Mutations in a minibinder against a halobacterial Hsp20 protein

The starting design was a helical minibinder of 86 residues that laid its second and third helices across the strands of its target, an Hsp20/alpha crystallin family protein from Halobacteria. All structures and outcomes here were computed, so they are plausible predictions that no measurement has checked.

Target sequence: MRVPKQLRDGHTDDAVVRQTEAEDGSVITVDFGSDAADMAVDVVDDRVLVVMDDRQFEFELPAGASEVTANNGILTISE

Starting design: NPGGLSPEEIVAFLRRQAEILEREFKEHRLARLLRFLARFFERSKNVRALARFFRRAWKIFKRRGLSREVRRFVDETLRVIEEAAA

Co-folded model of the target and the binder:
């Protein structure tokens, strides 16, 4: 699973991006910080929609991803 | 489906509501949200997903101390979209 370009290049200038590899799949986390604690996330037609108070964006769900969640300002994409 | 809005009418409605939010209510962040939703719907044509995501996103903005008039305006906008999705 690869980190989407939109998360690397445009909407995460002030965020910390991590990818952890494990035998049961990889996990991408994006920490937008405490100002993004209220985050709405949805997946529609293989696209991820993200809304925070100060920004909105979408990106293509990475191949192999099975779950996208948001909690406490952290966006998580899991295989 | 009597009285249903066409996809083009839904996009136009969201953009008009965004203009009112920005120009009349000075709610630039909410206007940006509605324009984002319009772009998403214009591509996807998925009105059920539009309604679902709009409701989720609106909960974030309602936690700000918005005026009663702004709340009512956006609640009504969402209701129109939810009716279209029904």
């Amino acid at each position: 699973m690869r980190v989407p370009k939109q998360l690397r290049d445009g909407h995460t200038d002030d965020a910390v991006v991590r990818q952890t590899e494990a035998e049961d799949g990889s996990v991408i986390t994006v920490d937008f910080g405490s100002d993004a604690a209220d985050m709405a996330v949805d997946v529609v037609d293989d696209r991820v929609l993200v809304v925070m108070d100060d920004r909105q964006f979408e990106f293509e769900l990475p191949a192999g991803a099975s779950e996208v969640t948001a909690n406490n300002g952290i966006l998580t994409i899991s295989e | 489906n009597p009285g249903g809005l066409s996809p083009e009418e839904i996009v136009a409605f969201l953009r008009r509501q965004a203009e009112i939010l920005e120009r009349e209510f000075k709610e630039h962040r909410l206007a940006r949200l509605l324009r984002f939703l319009a772009r998403f719907f214009e591509r996807s044509k998925n009105v059920r997903a539009l309604a679902r995501f709009f409701r989720r996103a609106w909960k974030i903005f309602k936690r700000r101390g918005l005026s009663r008039e702004v709340r009512r305006f956006v609640d009504e906008t969402l209701r129109v979209i939810e009716e279209a999705a029904a």

Binder residues Leu33, Phe36, Phe40, Ala49, Phe53, Ala57 and Ile60 covered a hydrophobic patch around the target's Ala40, Val44, Leu49 and Val51. At its rim, binder arginines formed salt bridges with target Asp38, Asp42, Asp53 and Glu58. This was the first working design, meaning the best so far, from which each new design was made and against which it was judged.

The first design changed leucine 33 to tyrosine, phenylalanine 53 to tyrosine and arginine 63 to serine. Predicted binding was greatly reduced, and no reliable pose emerged. Leu33 and Phe53 had both rested on target Val51, where added hydroxyls may be hard to bury, and serine could not replace the charge facing target Asp38.

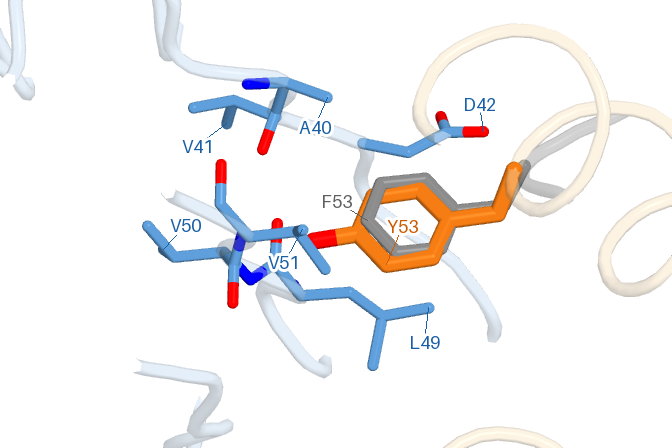
Phenylalanine 53 (gray) to tyrosine (orange), overlaid on the earlier pose, with target residues including Ala40, Leu49 and Val51 (blue). Each close-up shows one of several predicted models, with close polar atoms joined by dashes; the discussion ignores those that don't recur across predictions.

Mutating arginine 29 to glutamine, phenylalanine 40 to histidine and arginine 56 to asparagine gave a design that underperformed in silico. Histidine still lay against target Val44 and Leu49. The other two mutations gave up salt bridges to target Asp53 and Asp42 and a hydrogen bond to the Val41 backbone, which may explain the decline.

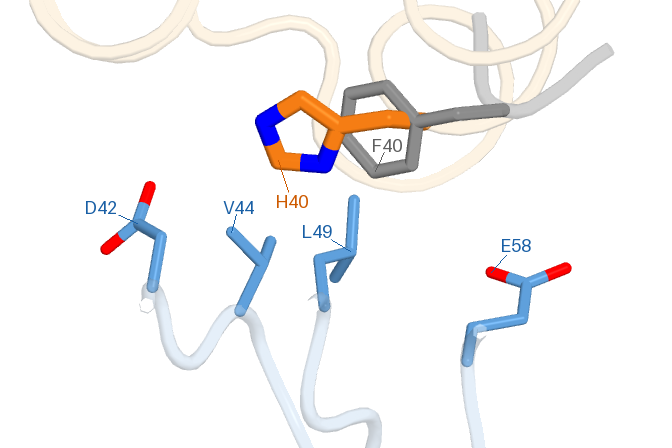
Phenylalanine 40 to histidine, beside target Val44 and Leu49.

Phenylalanine 40 to leucine, arginine 43 to lysine and alanine 57 to glutamate were together predicted to be very damaging. The binder could no longer be placed with confidence. Ala57 had sat against target Val51, so a larger, charged side chain there is a plausible cause, though it was not tested alone.

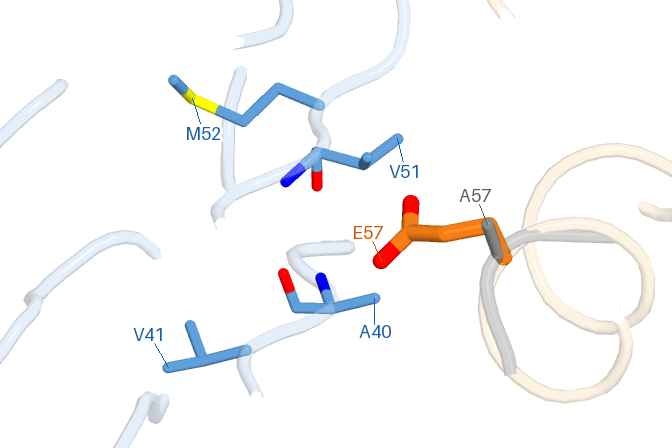
Alanine 57 to glutamate, overlaid on the earlier pose, near target Ala40 and Val51.

A design with arginine 29 to serine, phenylalanine 36 to methionine and arginine 43 to valine was far inferior by the score, and its pose was uncertain. It lacked the charges that had paired with target Asp53 and Glu58, as well as the ring that had covered target Val51, Gln56 and Phe57.

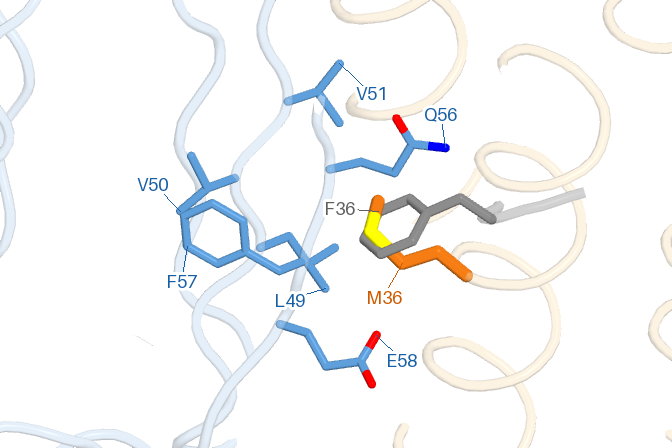
Phenylalanine 36 to methionine, with target Val51, Gln56 and Phe57.

Next came arginine 32 to glutamine, alanine 49 to threonine and arginine 52 to tyrosine, which were predicted to diminish binding. Threonine kept the contact with target Val44, but Gln32 lost a hydrogen bond to the target's Asp54 backbone, and Tyr52 only grazed target Asp42, formerly a salt bridge partner. Both bridges to target Asp53 also vanished, suggesting that weaker charge pairing contributed.

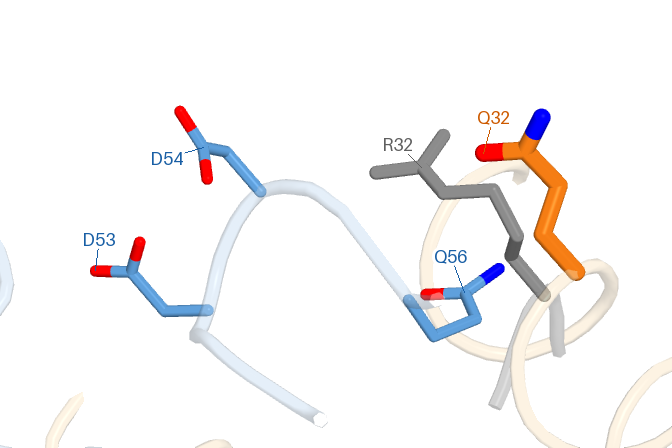
Arginine 32 to glutamine, near target Asp53, Asp54 and Gln56.

With phenylalanine 40 to tyrosine, phenylalanine 53 to glutamine and arginine 64 to threonine, the design badly underperformed in silico and had no dependable pose. Both phenylalanines had touched target Leu49, and more polar replacements probably suited that greasy surface poorly. Threonine also removed a charge facing target Asp53.

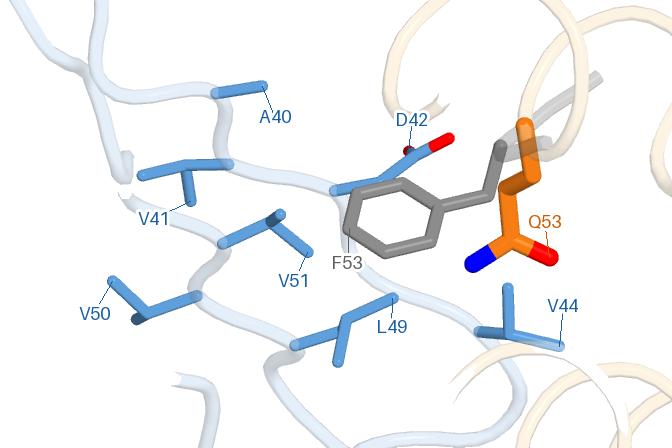
Phenylalanine 53 to glutamine, with target Ala40, Leu49 and Val51.

Changing phenylalanine 36 to methionine, phenylalanine 53 to alanine and arginine 63 to lysine reduced predicted binding. Lysine preserved the salt bridge to target Asp38. However, Ala53 reached only target Asp42, where the ring had spanned two strands, and binder positions 33, 36 and 53 all lost touch with target Val51. Poorer coverage of the patch was the likely cost.

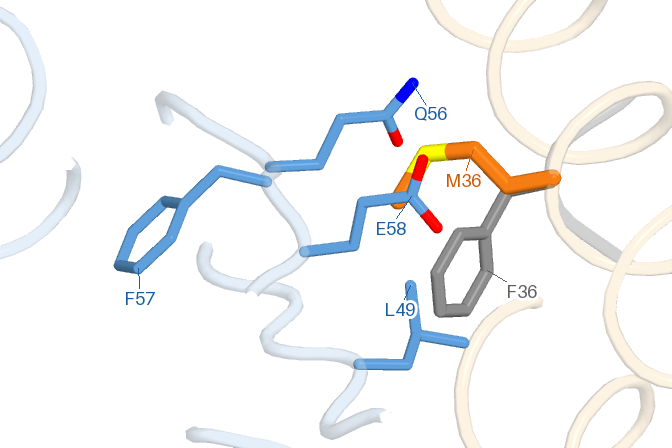
Phenylalanine 36 to methionine, with the old binder overlaid on the new pose, near target Leu49, Phe57 and Glu58.

Changing arginine 56 to lysine and isoleucine 60 to valine improved predicted binding. Lys56 kept the hydrogen bond to the target's Val41 backbone, though it lacked the Asp42 salt bridge in this model. Val60 stayed on target Asp38, Met39 and Ala40 while trading Val51 for Met52 and Asp53, and binder Phe61 now reached target Val51. The smaller side chains may have let the helix settle better. Both mutations entered the working design.

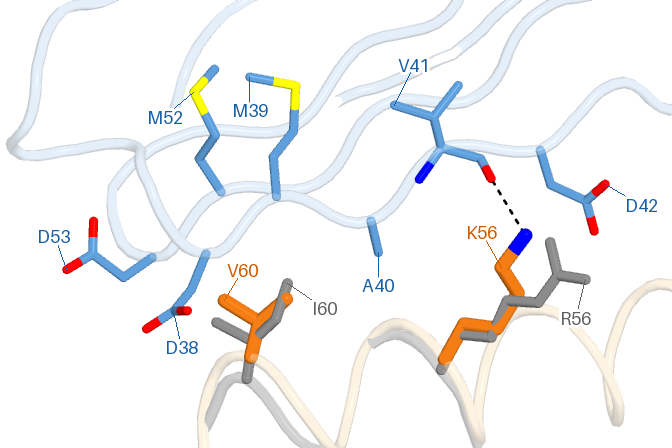
Isoleucine 60 to valine and arginine 56 to lysine, with target Asp38 through Asp42, Met52 and Asp53.

The combination of phenylalanine 36 to alanine, arginine 43 to leucine and alanine 49 to glutamate was predicted to diminish binding sharply. No trustworthy pose was found. Beyond removing a ring and the partner of target Glu58, it put a charge where Ala49 had met target Val44, and any of these could have hurt.

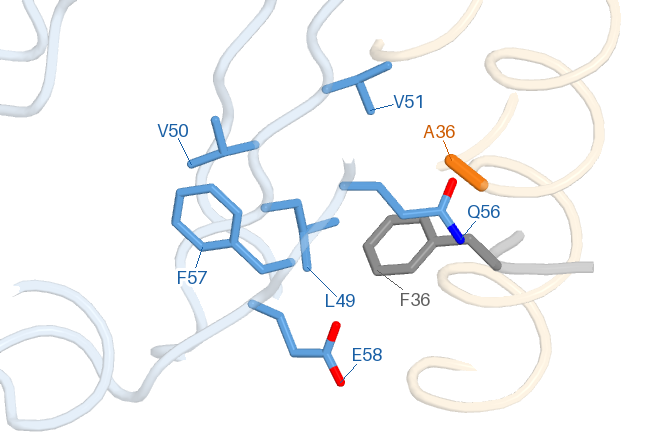
Phenylalanine 36 to alanine, with target Val51, Gln56 and Phe57.

A design carrying leucine 5 to methionine, leucine 33 to valine and arginine 63 to lysine outperformed the working design in silico and replaced it. Val33 still touched target Val51, Lys63 still paired with target Asp38, and position 5 had no lasting target contact. Binder Phe36 gained target Glu58 and binder Phe53 gained target Val50, while the binder's Arg29 and Arg32 lost some contacts. A shorter residue at 33 perhaps let the rings sit closer.

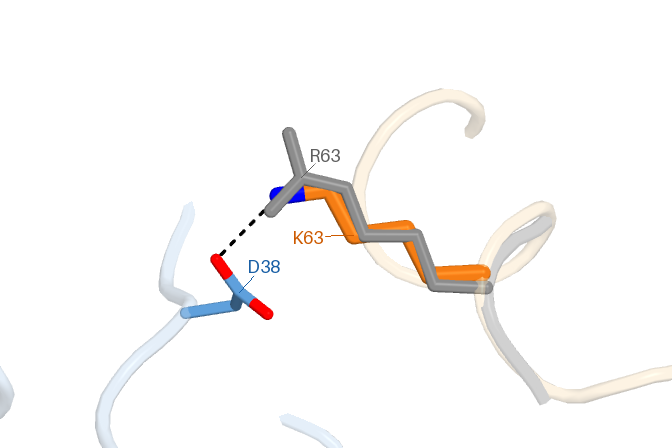
Arginine 63 to lysine, beside target Asp38.

Reverting lysine 56 to arginine while mutating phenylalanine 61 to tyrosine proved inferior by the score. Lys56 by now engaged both target Val41 and Asp42, and arginine did the same. Phe61 had been resting only on target Asp53, whereas tyrosine added packing against Val51 and Met52 and hydrogen bonds to the target backbone. These contacts did not explain the decline.

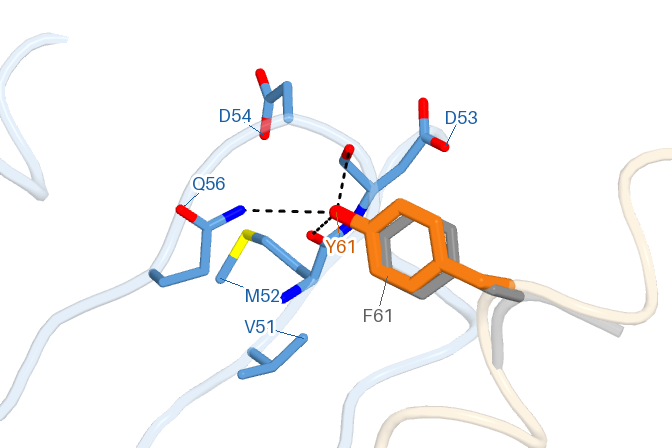
Phenylalanine 61 to tyrosine, with target Val51, Met52 and Asp53.

Lysine 26 to glycine, arginine 39 to aspartate and phenylalanine 61 to leucine were jointly predicted to boost binding. Leucine leaned on target Val51 in place of Asp53, arguably a better match for a nonpolar side chain. Positions 26 and 39 made no persistent target contact before or after, but could have acted indirectly. All three were carried forward.

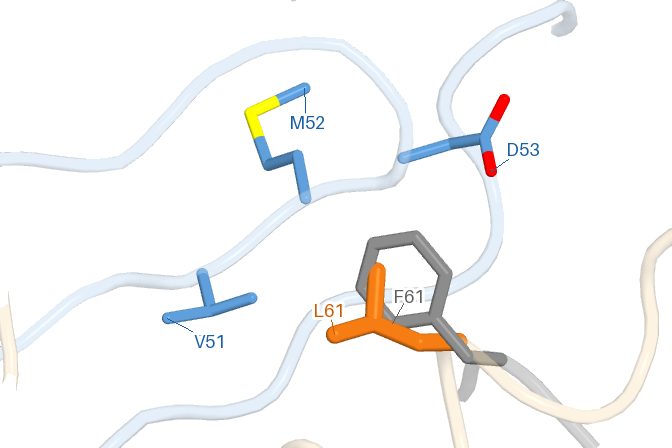
Phenylalanine 61 to leucine, with target Val51, Met52 and Asp53.

After phenylalanine 36 to methionine, lysine 63 to arginine and arginine 64 to methionine, predicted binding was reduced. Met36 touched target Leu49 and Gln56 but gave up Val51, Phe57 and Glu58. Positions 63 and 64 lost their salt bridges to target Asp38 and Asp53, so packing and charge may both have mattered.

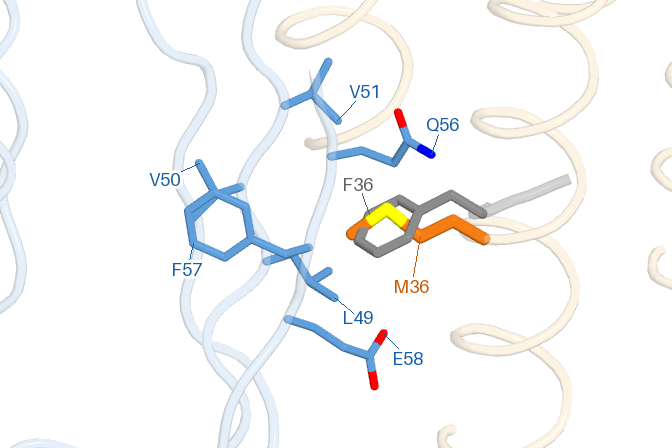
Phenylalanine 36 to methionine, with target Leu49, Val51 and Gln56.

Arginine 32 to glutamate and lysine 63 to methionine left predicted binding essentially unchanged, and the working design stayed as it was. Arg32 had by then only brushed target Asp54 and Gln56, leaving little to lose. Met63 dropped the salt bridge to target Asp38, which was perhaps dispensable, or offset by new hydrogen bonds from binder Arg29 to the target backbone.

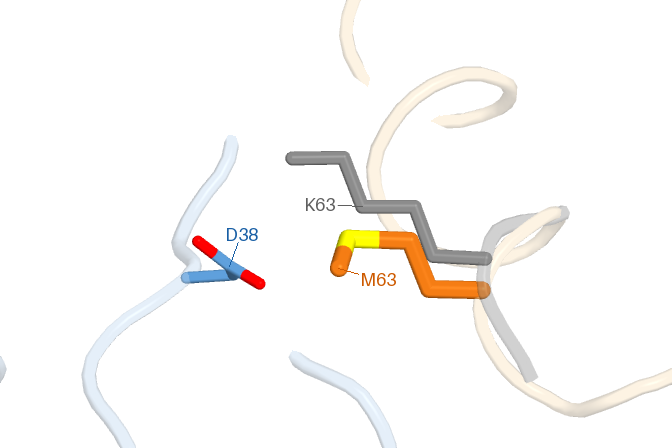
Lysine 63 to methionine, beside target Asp38.

Pairing phenylalanine 36 to leucine with arginine 52 to glutamate was predicted to be severely damaging. Leucine held on to target Gln56 and Phe57 but no longer reached Val51 or Glu58. Glu52 set a negative charge next to target Asp42, probably turning an attraction into a repulsion.

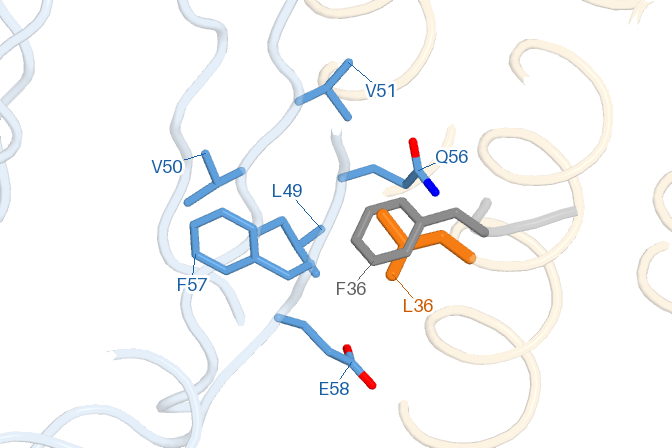
Phenylalanine 36 to leucine, with target Val51, Gln56, Phe57 and Glu58.

A design with phenylalanine 36 to asparagine and alanine 49 to leucine underperformed by a wide margin in silico and could not be positioned reliably. Small, polar asparagine was presumably a poor substitute for the ring, and leucine may have been too bulky against target Val44.

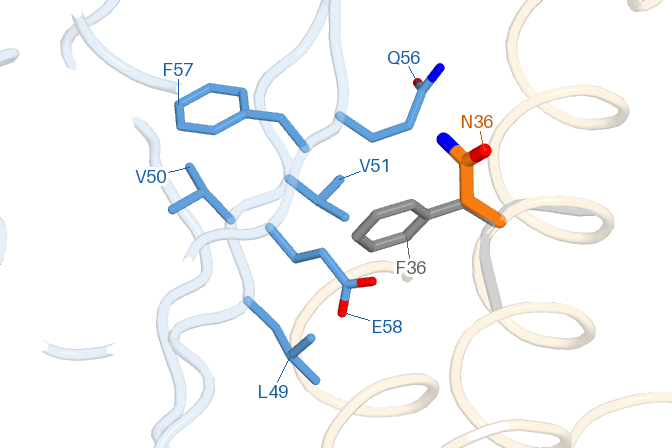
Phenylalanine 36 to asparagine, overlaid on the earlier pose, with target Val51, Gln56 and Phe57.

The best design overall was the one that introduced Gly26, Asp39 and Leu61, having inherited Met5, Val33, Lys56, Val60 and Lys63. It was far superior to the start by the score, and its interface was modelled with confidence.

Final design: NPGGMSPEEIVAFLRRQAEILEREFGEHRLARVLRFLADFFERSKNVRALARFFRKAWKVLKKRGLSREVRRFVDETLRVIEEAAA

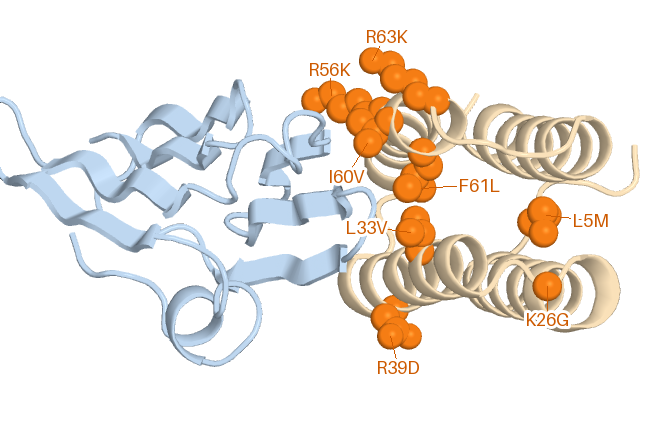
The final complex, with the target pale blue, the binder pale orange and side chains that differ from the start as orange spheres.

Against this target, the predictions favored a hydrophobic center with a positively charged rim. Binder Phe36 and Phe53 made the broadest contacts, around target Val51, while Phe40 covered target Val44 and Leu49. Every design that replaced one of these rings fared worse, although always alongside other mutations. Around them, the favored residues were compact and aliphatic: alanine at 49 and 57, valine at 33 and 60, and leucine at 61.

At the rim, the predictions favored binder Arg52 and Lys56 facing target Asp42, binder Arg29 and Arg64 facing target Asp53, and binder Arg43 facing target Glu58, with more latitude at binder positions 32 and 63. They argued against shrinking the central rings, putting polar or charged groups on the hydrophobic patch, and placing an acid beside target Asp42.